Designing a nanobody against DNA polymerase III subunit chi

The surface that this nanobody covered on DNA polymerase III subunit chi, from Alphaproteobacteria, was built mostly of loops and helices. It offered two tryptophans, several prolines and a phenylalanine, along with acidic and basic side chains. All structures and binding effects described here were computed, and none was measured.

Target sequence: MTDISFYHLIKRSLEHVLPKLLEKTLEAGGRAVIFASSEERVKEIDDLLWTYNPNSWLPHGTSKDGFTAEQPVWITCENDNANDASYLFLIDGIRLEQINGYKRIFDLFDGHDENAVIDARTRWTFYKEKGVQPTYWQEDENGKWAKAQ

Starting nanobody: QVQLQESGGGLVQAGGSLRLSCAASGRTSSIFVMGWFRQAPGKEREFVAAIYWSSGSTYDADSVKGRFAISRDNAKNTVYLQMNSLKPEDTAVYYCAADIFPSGRGRYTSGRYWGQGTQVTVSS

The predicted pose of the binder on its target:
């Protein structure tokens, strides 16, 4: 059974939230795949995961890095689960066509972008029509993720 | 446990070159990624370069791209940082770092190991 969570990004940006969720995924022993909208976005996320923390990096790979099947985090614009990940991260408004095969799906979208919010609502409806009950997360006053719907 | 020992630091004139080495010992069979960070006086530590242990794929920070090259010798469990066209801004303590290879599918052990650092000083 696939668990889909929508993250409405208001106080913290994608660049702050995505690495933290990936850290938690890796700490739980999971493997992650990130679907990005373009090669340029793949490069931006690649740069982020090397540099986001002055005292750390997240182990990850892209098509240029090899050892695809062994990567703990895979970043792709081909929407392929090349590292056999159970945790999927959707950014840039990407809609997942096939929901089966993932344990958890994270849909992260910019809450300050009105069009991104509208598009996220369309994706929410799409998943509900396929029989999935998504969870909607928003930061509360203390910066903690709270279920909003 | 993994232990890391840096060497090769020192004083060099601007435009010169240095080669840093980092030898890994202990339980090295699980090394997944090795690389370098640096910290200049009064600044935050920053990423410099990394190399995937098995594939040899590399990533260099923009500030050093084209001037620094990271490489490895798997037989010696050693990573190297070749630093060319050195600038005074490259003056820093350089730290070697390693992450261990995730054991088995779906499991990751997040221990990072650090060397003690080696000083690089680039004079104008």
């Amino acid at each position: 059974m696939t668990d889909i969570s929508f993250y409405h990004l208001i106080k913290r940006s994608l660049e702050h939230v995505l690495p933290k969720l990936l850290e938690k995924t890796l700490e739980a022993g999971g493997r992650a795949v990130i679907f990005a909208s373009s090669e340029e976005r793949v490069k931006e996320i690649d740069d982020l995961l090397w540099t986001y923390n002055p005292n750390s990096w997240l182990p990850h790979g892209t098509s240029k890095d090899g050892f695809t099947a062994e990567q703990p985090v895979w970043i792709t614009c081909e929407n392929d689960n090349a590292n056999d990940a159970s945790y999927l991260f959707l950014i840039d408004g990407i809609r997942l066509e096939q929901i089966n095969g993932y344990k958890r799906i994270f849909d992260l979208f910019d809450g300050h972008d009105e069009n991104a919010v509208i598009d996220a609502r369309t994706r929410w409806t799409f998943y509900k029509e396929k029989g999935v009950q998504p969870t909607y997360w928003q930061e509360d006053e203390n910066g903690k993720w709270a279920k909003a719907q | 446990q993994v232990q890391l020992q840096e060497s090769g630091g020192g004083l060099v004139q601007a435009g010169g070159s240095l080669r840093l080495s980092c030898a890994a010992s202990g339980r090295t069979s699980s090394i997944f990624v090795m690389g370098w960070f640096r910290q200049a006086p009064g600044k935050e530590r920053e990423f410099v370069a990394a190399i995937y242990w098995s594939s040899g794929s590399t990533y260099d920070a923009d500030s050093v791209k084209g001037r620094f090259a990271i490489s490895r010798d798997n037989a010696k469990n050693t990573v190297y940082l070749q630093m060319n066209s050195l600038k005074p801004e490259d003056t820093a303590v350089y730290y070697c770092a390693a992450d261990i290879f995730p054991s088995g599918r779906g499991r990751y052990t997040s221990g990072r190991y650090w060397g003690q650092g080696t000083q690089v000083t680039v004079s104008s």

Numbering runs sequentially along each chain and follows no antibody scheme. Each round made swaps in the parent sequence, meaning the best design up to that point.

Round 1. V33A, in CDR1, was expected to reduce affinity sharply. The valine had rested against target W50 and W57, and with alanine the binder could not be placed reliably. Removing two methyl groups probably left too little side chain to support the two rings. The starting design remained the parent.

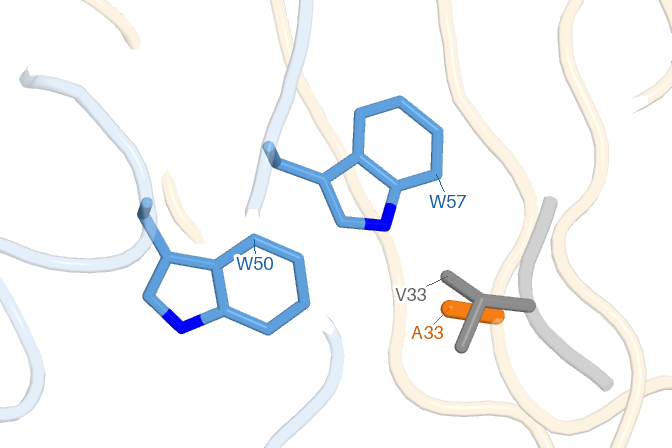
V33A beside target W50 and W57, with the old side chain in gray, the new one in orange and target residues in blue. The close-ups each come from a single predicted structure, whose polar contacts are dashed; the text goes by what most predictions agree on, which may be fewer bonds.

Round 2. S54R, in CDR2, was computed to be favorable and entered the parent sequence. Like serine, arginine touched target F67, but it also formed a salt bridge with target E70. Its long stem and charged tip plausibly suited a patch with an aromatic ring beside an acid.

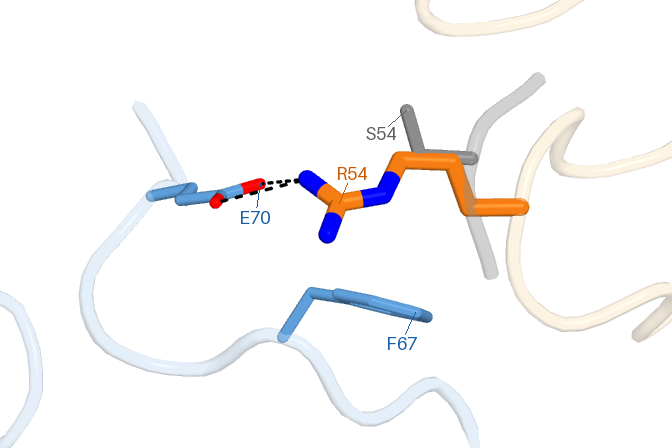
S54R with target F67 and E70.

Round 3. The CDR2 swap A50L was computed to be unfavorable, so alanine stayed. Alanine had touched target W50, and leucine reached W57 as well. However, binder framework residues F37 and F47 lost contact with target P54 and W50, respectively, and binder S57 lost its hydrogen bond to target D65. The extra bulk may have displaced its neighbors.

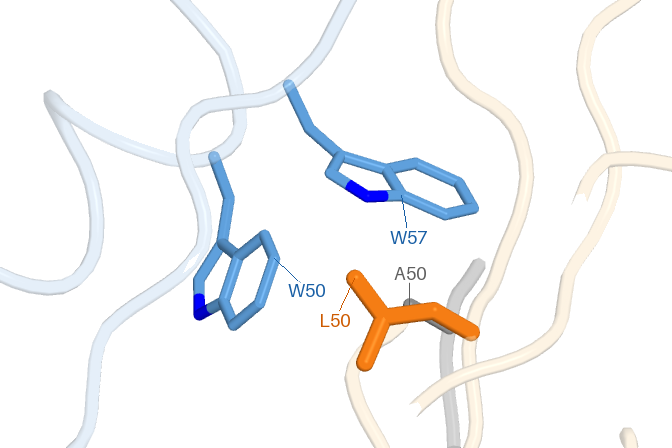
A50L with target W50 and W57.

Round 4. D99L, in CDR3, was expected to enhance affinity and was carried forward. Aspartate had lain against target W57 and hydrogen-bonded to it. Leucine gave up that bond but touched both W57 and target P59. Burying a charge is costly, so a hydrocarbon was probably the better match for these rings.

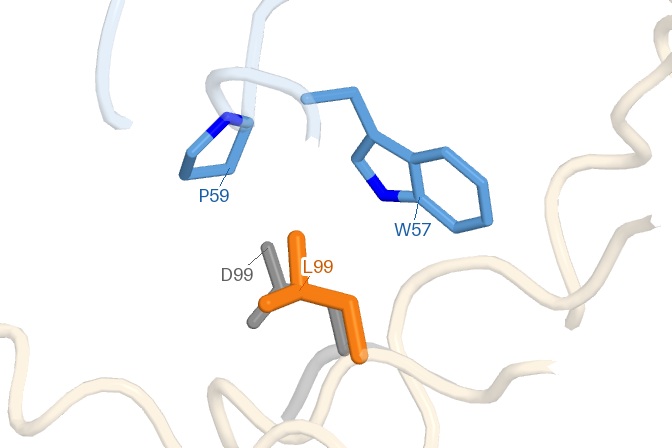
D99L with target W57 and P59.

Round 5. R54T+S57R, both in CDR2, was computed to be strongly unfavorable and was dropped. Threonine kept contact with target F67 but lost the salt bridge to E70. At binder position 57, arginine replaced a hydrogen bond to target D65 with salt bridges to D46 and D65, while binder Y52 lost its own bond to D65. The new charge pairs apparently did not offset the losses, though neither swap could be blamed alone.

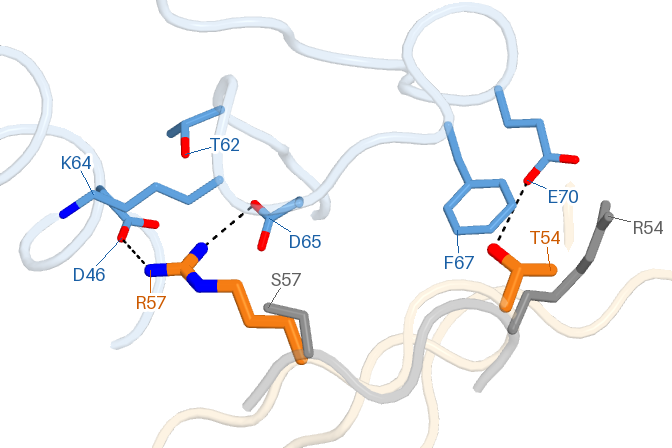
R54T+S57R with target residues including D46, D65, F67 and E70.

Round 6. A large reduction in affinity was expected from S57H+G104Y, and the parent was kept. In CDR2, histidine preserved the hydrogen bond to target D65 and added one to the backbone of target K64. In CDR3, the glycine backbone had bonded to target R31, whereas tyrosine found no lasting partner. Binder R105 also lost its salt bridge to target D84. Replacing the flexible glycine may have distorted CDR3, but that swap was not tested separately.

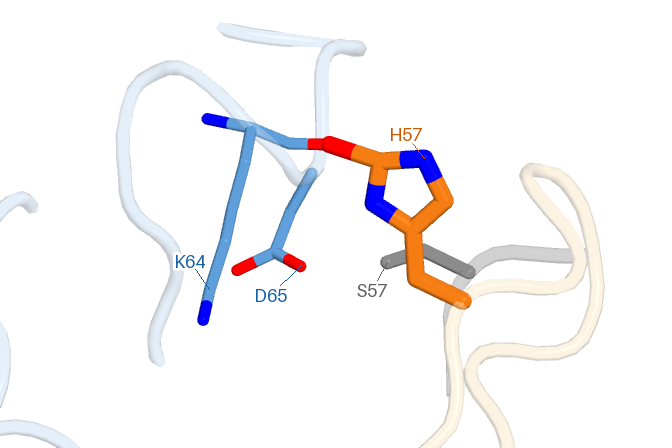
S57H with target K64 and D65.

Round 7. Y52R+S103R was computed to be favorable, and both swaps joined the parent sequence. In CDR2, R52 retained tyrosine's contact with target W50 and its bond to the H60 backbone, while adding salt bridges to target D46 and D65. In CDR3, R103 only grazed target A69 and E70, though neighboring G104 gained a backbone hydrogen bond with E70. Positive charge plausibly suited this acidic region, but the credit belonged to the pair.

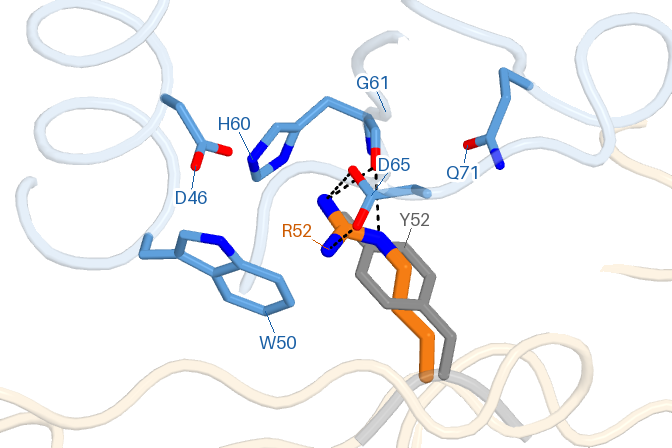
Y52R with target residues including D46, W50, H60 and D65.

Round 8. F32L+R103L was expected to reduce affinity greatly and was discarded. The CDR1 phenylalanine had leaned on target P59 and P72, whereas leucine merely brushed P59. Binder position 103 made little contact either way, but the backbone bond from G104 to target E70 disappeared. Aromatic rings stack well on proline, so the missing ring was a likely contributor.

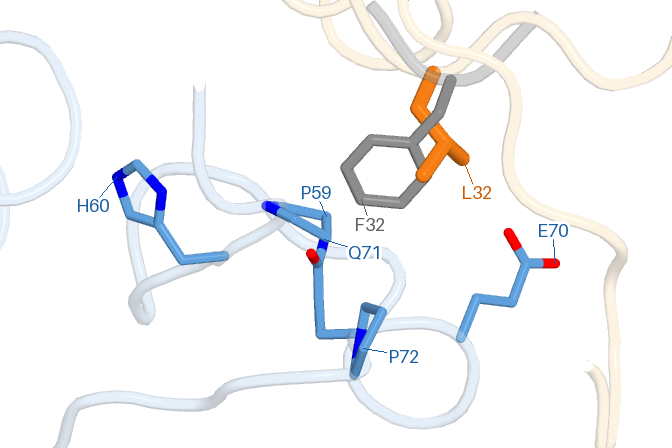
F32L with target residues including P59 and P72.

Round 9. The CDR2 pair S55N+Y59M was computed to be highly unfavorable and was not kept. Asparagine stayed against target F67 and added a bond to the D65 backbone. Methionine still touched target D47 and W50 but lacked tyrosine's hydrogen bond to D47. Farther off, binder G104 lost its backbone bonds to target R31 and E70, suggesting that the disturbance spread to CDR3.

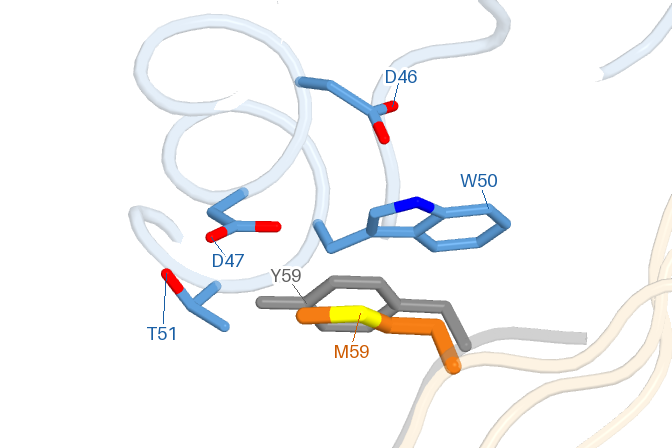
Y59M with target D46, D47, W50 and T51.

Round 10. The reversion R54S was expected to reduce affinity, so arginine remained. Serine still touched target F67, but offered E70 a hydrogen bond in place of a salt bridge, and binder G104 lost its backbone bond to E70. Together with round 2, this suggested that the charge pair was worth more than a neutral bond.

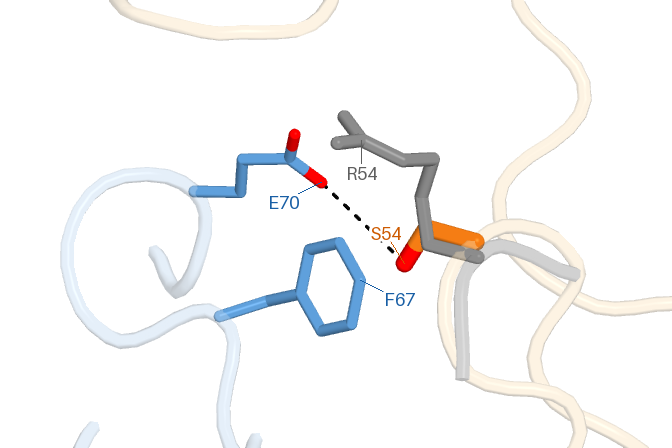
R54S with target F67 and E70.

Round 11. V33T+R112M was expected to enhance affinity and became the new parent. Threonine, close to valine in shape, kept the contacts with target W50 and W57. In CDR3, methionine gave up arginine's hydrogen bond to target S56 but lay against both S56 and W57. Fuller nonpolar coverage of that tryptophan may have helped, although the two swaps were not separated.

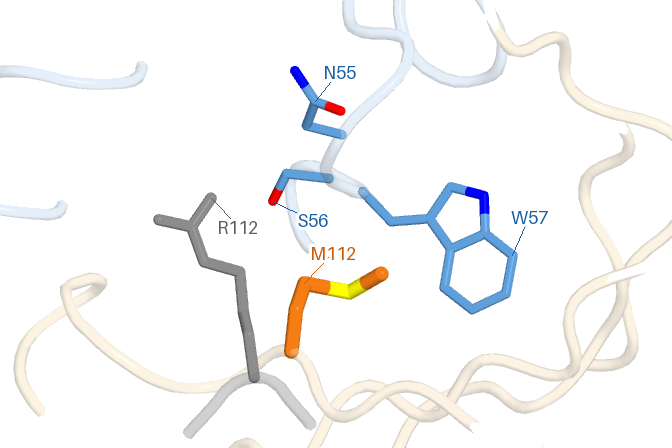
R112M with target N55, S56 and W57.

Round 12. R52N was computed to be roughly neutral, leaving the parent unchanged. Arginine had touched target W50 and hydrogen-bonded to H60, while asparagine only skimmed target H60 and D65. Binder R103 gained a salt bridge to target E70, which may have compensated.

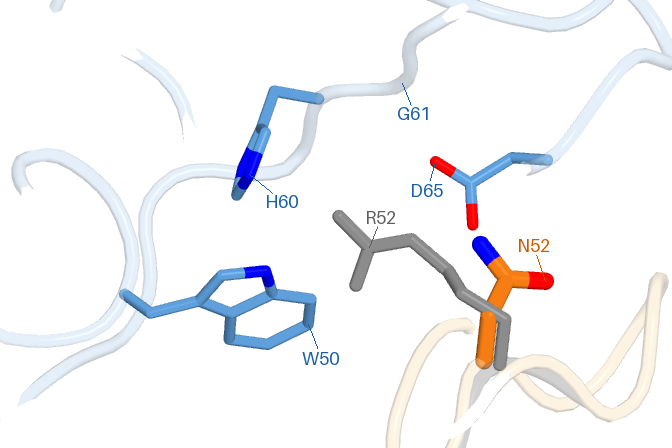
R52N with target W50, H60, G61 and D65.

Round 13. Little change in affinity was expected from R52K, and arginine was again retained. Lysine reproduced the contact with target W50 and the bond to the H60 backbone. It also formed a salt bridge to target D65, which arginine no longer made in this parent. That bridge brought no evident gain, and the position appeared tolerant.

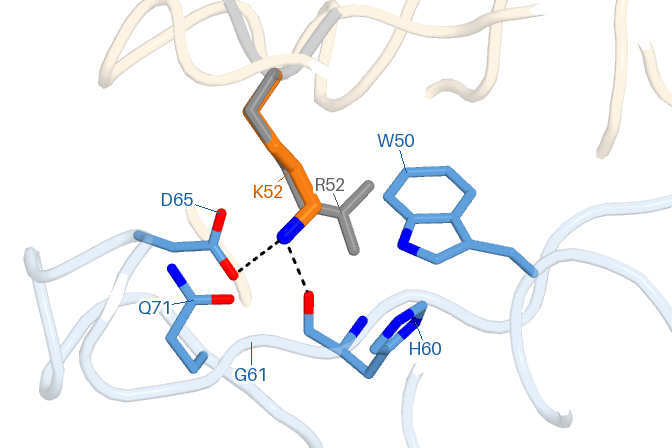
R52K with target residues including W50, H60 and D65.

Round 14. S57Y+R103H was computed to make little difference and was not adopted. Tyrosine traded serine's bond to the backbone of target K64 for contact with K64 and D65. Histidine, like arginine, hardly reached target E70. Binder position 57 could evidently hold a large residue here, so its bulk alone was an unlikely explanation for rounds 5 and 6.

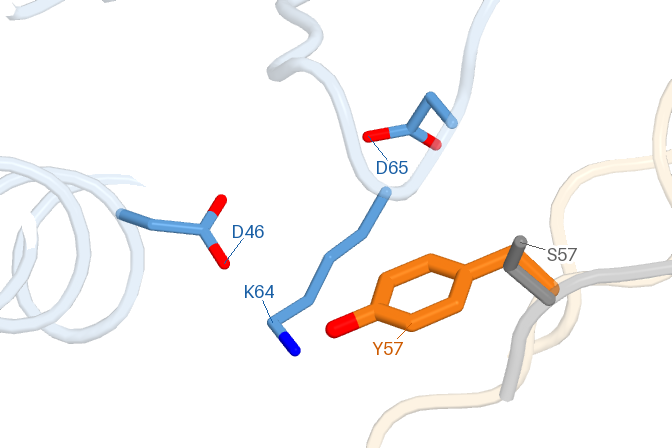
S57Y with target D46, K64 and D65.

Round 15. L99Q+Y108R, both in CDR3, was computed to be unfavorable and was set aside. Glutamine kept leucine's contacts with target W57 and P59 and added a bond to the W57 backbone. Tyrosine had nestled against target L26, L58 and P59, with hydrogen bonds to S56 and the backbones of L26 and W57. Arginine held no stable contact, and losing that network was probably the greater cost.

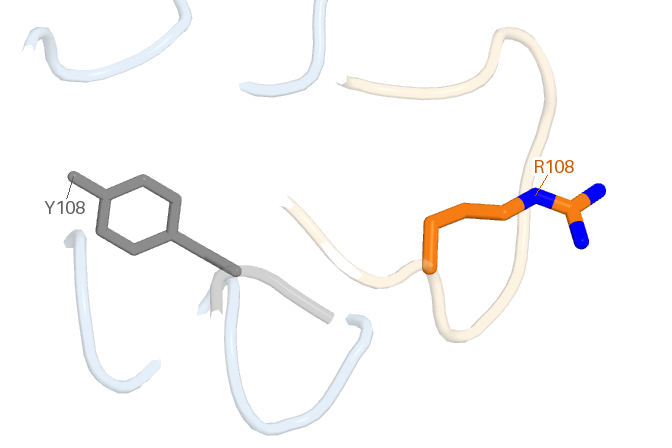
Y108R with the old binder laid onto the new pose and no target residue close enough to draw.

The best design overall was the parent sequence established in round 11, carrying V33T+Y52R+S54R+D99L+S103R+R112M. Together, these swaps were expected to enhance affinity greatly over the start, and the interface was predicted with confidence.

Final nanobody: QVQLQESGGGLVQAGGSLRLSCAASGRTSSIFTMGWFRQAPGKEREFVAAIRWRSGSTYDADSVKGRFAISRDNAKNTVYLQMNSLKPEDTAVYYCAALIFPRGRGRYTSGMYWGQGTQVTVSS

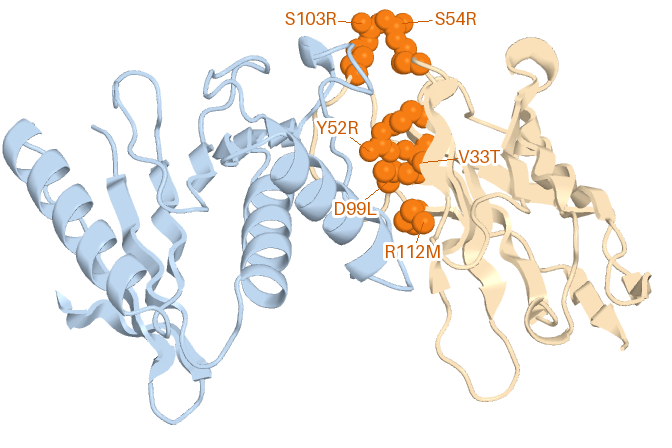
The final complex, with the target in pale blue, the binder in pale orange and side chains that differ from the start as orange spheres.

On this target, the predictions favored covering W50, W57 and the nearby prolines with uncharged side chains of fitting size. In the binder, that meant valine or threonine at 33, a small alanine at 50 and leucine at 99, supported by framework F37 and F47. Methionine at 112, aromatic rings at 32, 59 and 108, and glycine at 104 were also preferred, though that evidence came from paired swaps.

Along the target's acidic side, the predictions favored arginine at binder position 54, paired with target E70. Binder position 52 accepted arginine, lysine or asparagine about equally. The changes to avoid were shrinking 33, crowding 50 and probably removing the aromatic rings or that glycine. Added salt bridges and hydrogen bonds did not reliably improve predicted affinity, particularly when existing contacts were lost along the way.